# Side-chain replacements in a minibinder against a DUF302 protein

The target is a DUF302 domain-containing protein from Candidatus Altiarchaeales archaeon IMC4.

Target sequence: MKNVEIFNAKTDKSAKDFIDCLKVSAKQSGFIVRDIHDMGHIFSENGIAVSDDFNYYMIQICNPEKAYKSLSDNPERGVLIPKFVMVFEDAKNKTTEIRFLNYNADFVKSLFEKDAAFQKSPPESCKTITKI

Starting binder sequence: DEFEDKFDDLFNRLAERYDDVEGSSVAIEMQDGNKMETLLVRVYLSKKKKAIGGVSRFNGEIRISAAFDDEDYPAVANLTVERAVEKVEEYDAQ

Backbone model:
């Protein structure tokens, strides 16, 4: 099994429907939806002509209590602690696609060899998100 | 089915109080073939104000949550149907 991989999921509901689902389901596992970046809107605000069927969201989720404790222990952990879930619509297949970076303890160890505590606590967000 | 009963109870109670209430389900298929389902009740409190109730399974148990479209108003989990309705009313009053 790879130490890091891209998690794949899909739904036949819209990206906005999935985001509503994420908001309620993430809290059940102690995560909150922090920032929802509507990339079509952001690109349009910057003068880019965006197709009507471009529906792409970058969503930060966070367990604030765990994040605060971990960043207080080692601020460098911040390169891995933010979890971004990409949610985009595939108009051709009429699906909404979900992607995020899924990694294990060995990947964390390869980057944080001297931070044994962080190596023992692989991010649970990937498993939690699959329970949406 | 308790899953559907909780959804119906939540929907009906919110529909007694608000005119614009919408029910839906979101099914998510993972790459390993597993599927997860959440039942949602959306309440449109105004043009810019929305509350969301959710009924889902977590560790084999049925969980009820409420979430809101304001980032500064935190979602709440492990609610009864009654408490979820109260949270929506609290948000409406903000």

All structures and outcomes described here are model predictions, and none has been checked by experiment.

## Strand 1 and the face of the binder's sheet

The first variant combines E29->Y, N59->D, F68->I and V76->L and is predicted to diminish binding sharply relative to the parent sequence, meaning the best design so far. No reliable complex is modelled. Only E29, which pairs backbones with target K10, had substantial contact, but the loss cannot be assigned to one replacement.

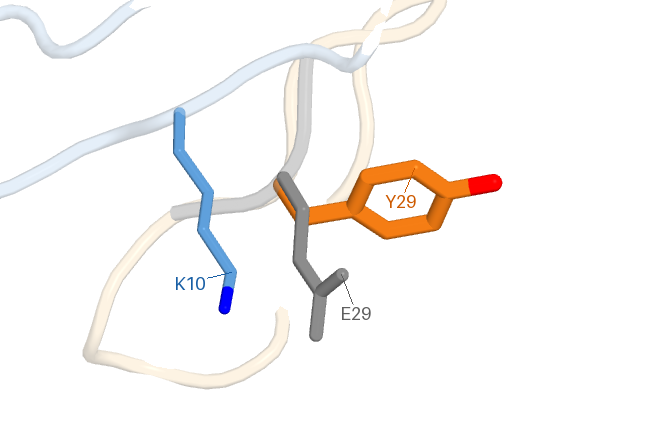
E29->Y beside target K10, with the old side chain in gray, the new one in orange and target residues in blue. Throughout, dashed lines are the polar contacts of just the one model drawn; the text follows the consensus of the predictions, so the two can differ.

A27->P, in strand 1, is predicted to boost binding and enters the parent sequence. Proline keeps the backbone hydrogen bond to target T11 and adds packing against target K13. Its ring may also hold the backbone in a shape suited to this contact.

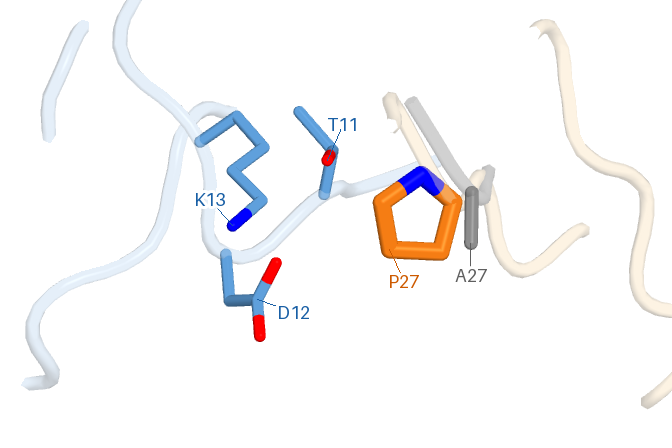
A27->P with target T11, D12 and K13.

For I28->L with A67->L, the prediction is greatly diminished binding, with no dependable placement of the binder. I28 rests on target F18, and A67, in strand 4, on target K23 and V24. Both replacements are hydrophobic, so altered shape or extra bulk is the likelier problem.

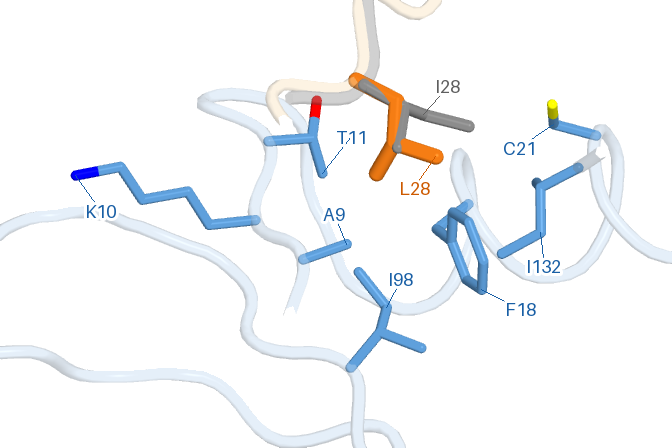
I28->L among target residues including A9, F18, C21 and I132.

R42->E alone is predicted to diminish binding severely, leaving the complex unresolved. From strand 2, arginine forms salt bridges with D17 and D20 on the target helix. Glutamate presumably turns that attraction into repulsion.

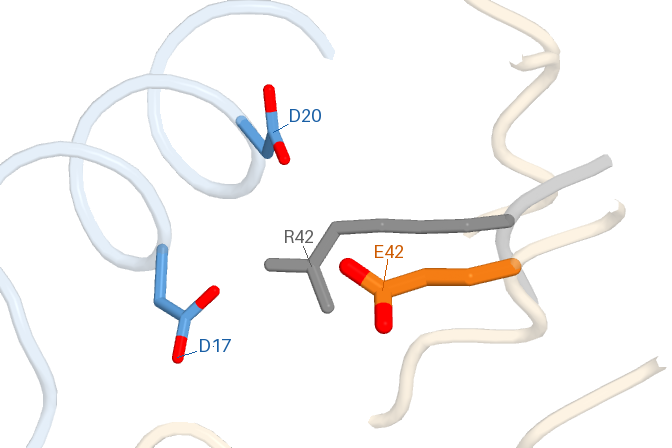
R42->E opposite target D17 and D20.

Together, E29->V, L40->F, F58->A and R63->L are predicted to diminish binding markedly. V29, F40 and L63 keep their predecessors' partners, and A58 reaches target K131. Elsewhere, binder Q31 loses side-chain hydrogen bonds to target N8, and binder S65 stops packing on target V24. A subtly disturbed fit may be responsible.

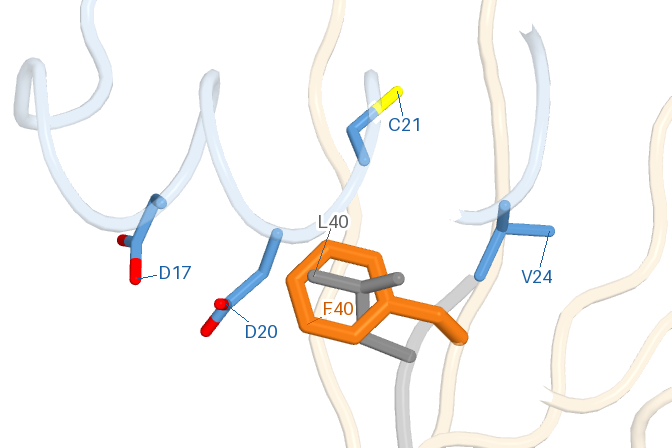
L40->F near target D17, D20, C21 and V24.

## The loop after strand 4 and other surface positions

The pairing of F68->Y and E71->L is predicted to boost binding, and both are carried forward. Position 68 only grazes target K23 before and after. In the loop, E71 sat near the like-charged target D35, whereas leucine packs against target V33, D35 and I36, plausibly exchanging repulsion for nonpolar contact. Binder D72 also gains a salt bridge to target R34.

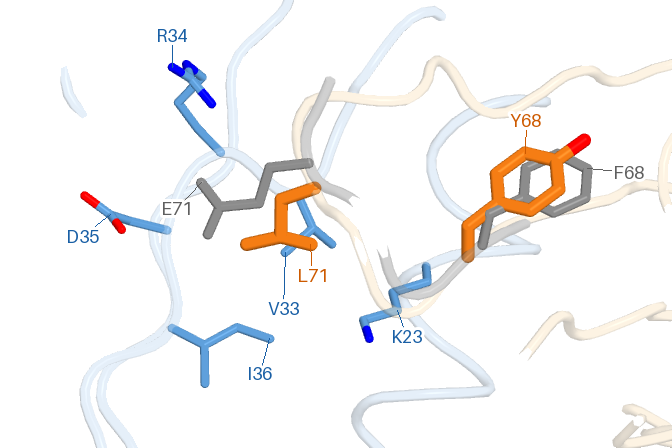
E71->L and F68->Y with target K23 and V33 through I36.

A variant carrying P27->K, T38->M, L40->Y and G54->D is predicted to diminish binding steeply and yields no trustworthy complex. It removes the proline and enlarges three residues facing target D20, C21 and V24. Crowding, or the new aspartate's charge near a nonpolar surface, could contribute.

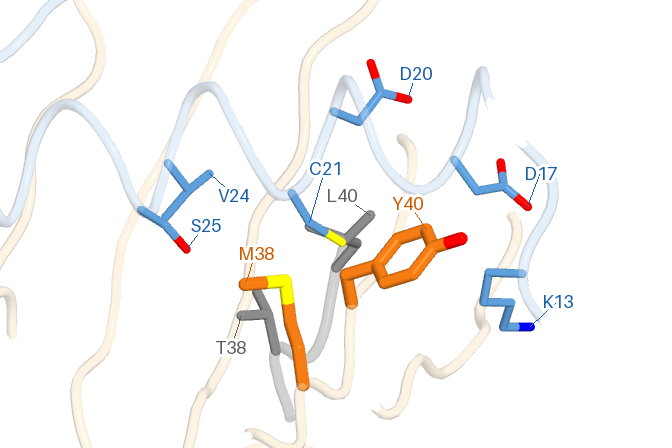
L40->Y and T38->M near target D17, D20, C21, V24 and S25.

K6->E leaves predicted binding essentially unchanged and is not retained. Neither residue at this position in the binder's first helix makes lasting contact with the target, which probably explains why charge reversal is tolerated.

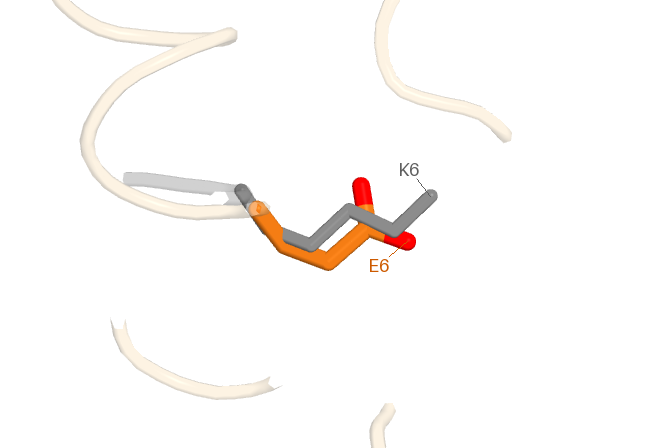
K6->E, with no target residue near enough to show.

R42->K with D69->W is predicted to diminish binding. Lysine still bridges target D17 and D20, and tryptophan, like the aspartate, only brushes target K23. Binder D72 loses its bridge to target R34, and binder F58 its packing on target Q28. Arginine may engage two carboxylates better than lysine does, but this variant cannot separate that from the tryptophan's effect.

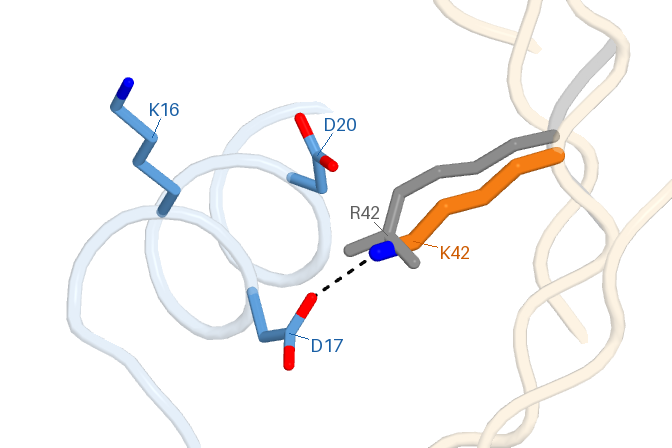
R42->K with target K16, D17 and D20.

Y68->F makes little difference to predicted binding, and the parent sequence keeps tyrosine. Both rings make only glancing contact with target K23. Because this undoes half of the earlier pair without cost, E71->L is the likely source of that gain.

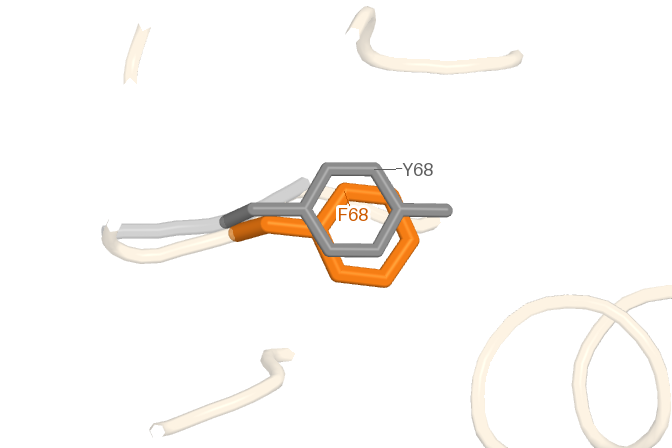
Y68->F, with no target residue within drawing distance.

## Side chains along the target helix

Combining V26->H and I28->E is predicted to diminish binding drastically, and no credible complex emerges. In strand 1, V26 lies against target K13, D17 and C21, and I28 against target F18. Polar replacements probably suit this surface poorly, particularly a carboxylate pressed against an aromatic ring.

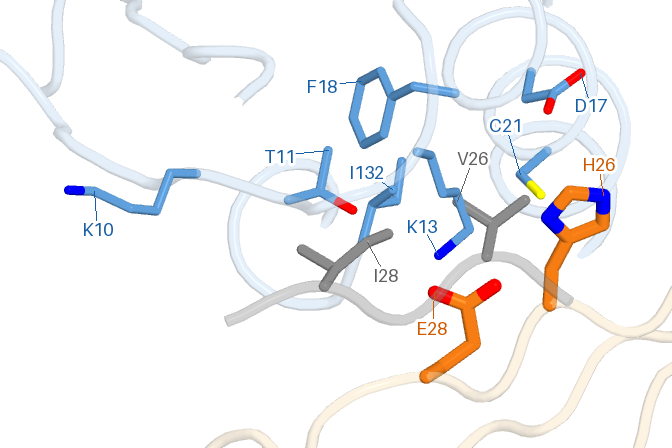
V26->H and I28->E near target K13, D17, F18 and C21.

With F58->H, predicted binding stays about level, so the parent sequence stands. Packing on target Q28 gives way to faint contact with target Q28 and S29, suggesting that this strand 3 position contributes little.

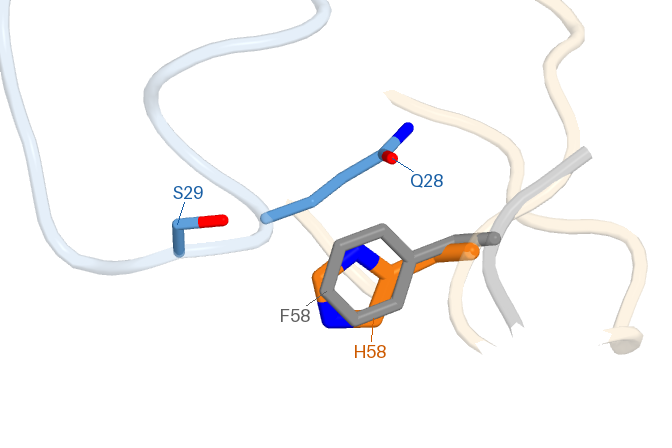
F58->H beside target Q28 and S29.

The set K50->N, I52->L, F58->T and D69->E is predicted to diminish binding. N50 loses the salt bridge to target D20, and T58 no longer reaches target Q28. L52 keeps target D20 and V24 and adds K23, while position 69 remains marginal. The missing salt bridge is a plausible cause, though it is not isolated.

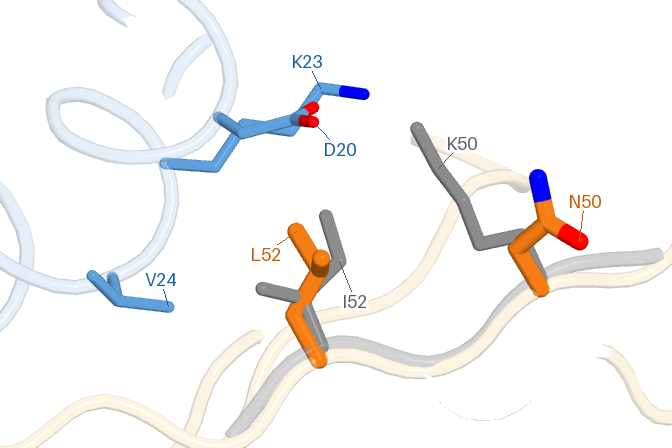
I52->L and K50->N with target D20, K23 and V24.

Predicted binding is largely unmoved by K50->R with F58->H, and neither is adopted. Arginine preserves the bridge to target D20 but approaches the positive target K23, while histidine here packs on target Q28. Either basic residue appears adequate at position 50.

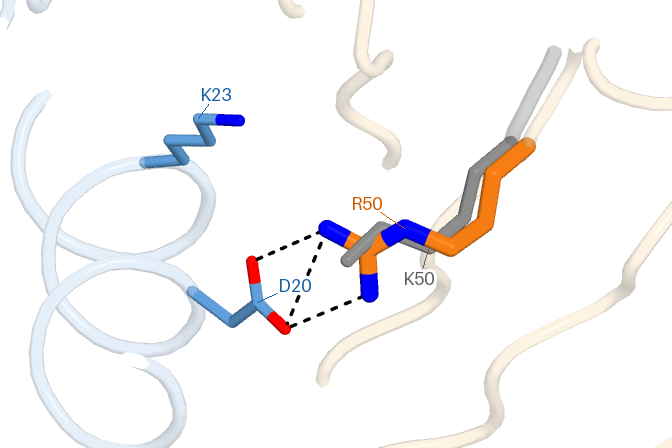
K50->R near target D20 and K23.

I52->N and R63->Y together are predicted to diminish binding heavily, with the binder's position left uncertain. I52 covers target D20 and V24, and R63, in strand 4, leans on target Q28. Asparagine may be too polar to cover the valine, although the tyrosine ring could also interfere.

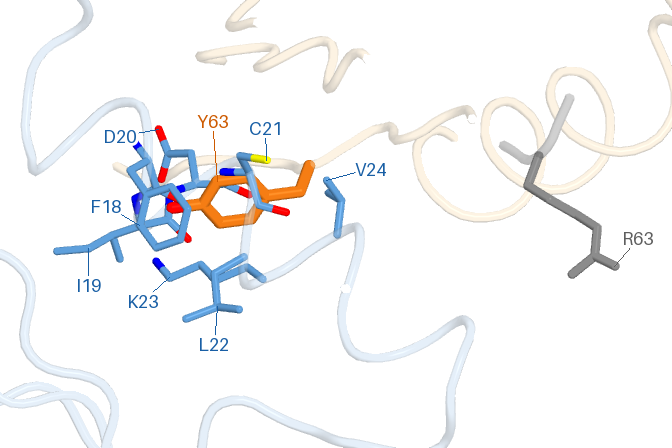
R63->Y, with the variant superimposed on the earlier design's pose, and target F18 through V24.

## The margins of the interface

A variant with E29->Q, F58->W, R63->L and L71->Y is predicted to diminish binding. Q29 and L63 keep the existing contacts, while W58 merely skims the target. Y71 hydrogen-bonds to the backbone of target I36 but gives up packing on target V33 and D35, and binder D72 loses its salt bridge. Poorer loop packing may explain part of the decline.

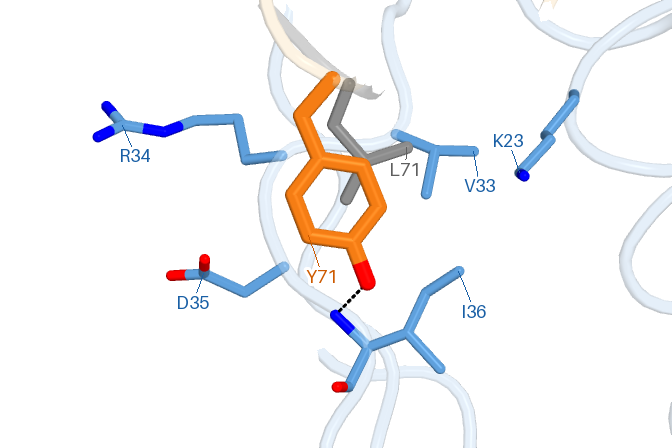
L71->Y with target K23 and V33 through I36.

M30->Y, T38->I, I52->V and E86->A are jointly predicted to boost binding, and all enter the parent sequence. In strand 1, Y30 keeps methionine's contact with target F7 and adds a hydrogen bond to the backbone of target I132. I38 offers target C21 a more hydrophobic partner, V52 still covers target D20 and V24, and position 86 stays clear of the target. The new hydrogen bond and nonpolar packing are plausible contributors, but neither is tested alone. The gain comes despite loss of the bridge from binder D72 to target R34.

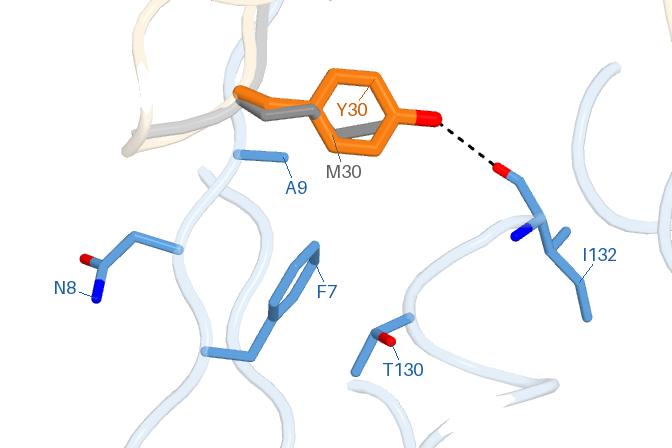
M30->Y near target F7, N8, A9, T130 and I132.

## What the target asks of a binder

The best design carries A27->P, M30->Y, T38->I, I52->V, F68->Y, E71->L and E86->A. It is predicted to bind far better than the starting binder, through a confidently modelled interface.

Final binder sequence: DEFEDKFDDLFNRLAERYDDVEGSSVPIEYQDGNKMEILLVRVYLSKKKKAVGGVSRFNGEIRISAAYDDLDYPAVANLTVERAVAKVEEYDAQ

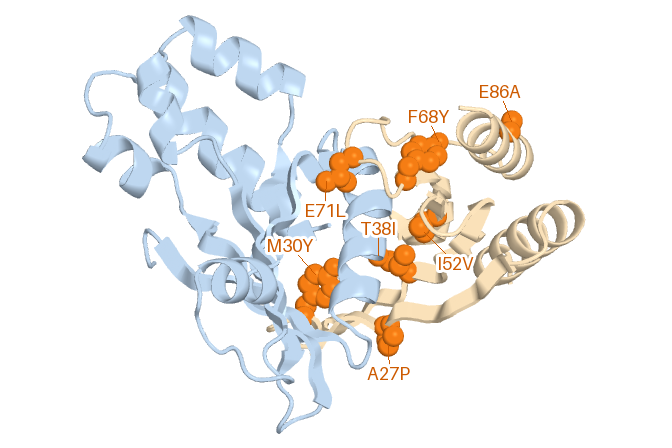
The final complex, with the target in pale blue, the binder in pale orange and side chains that differ from the start as orange spheres.

The predictions favor a binder strand that pairs with the target's strand at N8, K10 and T11, through binder Q31, E29 and P27. Proline at 27 is the one replacement predicted to help on its own. Alongside it, the best design places V26 against target K13 and C21, I28 on target F18, and Y30 against target F7 and I132.

Against the target helix, the predictions favor aliphatic side chains at binder positions 38, 40 and 52, covering target C21 and V24, with alanine retained at 67. Binder S56 and S65 hydrogen-bond to target Q28, although neither is varied. Target D17 and D20 call for positive charge, supplied by arginine at binder position 42 and lysine or arginine at 50. At binder position 71, leucine is favored for packing on target V33 through I36.

Acidic residues at binder positions 42 and 71 are best avoided. Polar residues at 26, 28 and 52, aromatic rings at 40 and extra bulk at 67 also appear unfavorable, though that evidence comes only from combined replacements. Binder positions 6, 58 and 68 tolerate the single replacements tried, with little predicted effect on binding.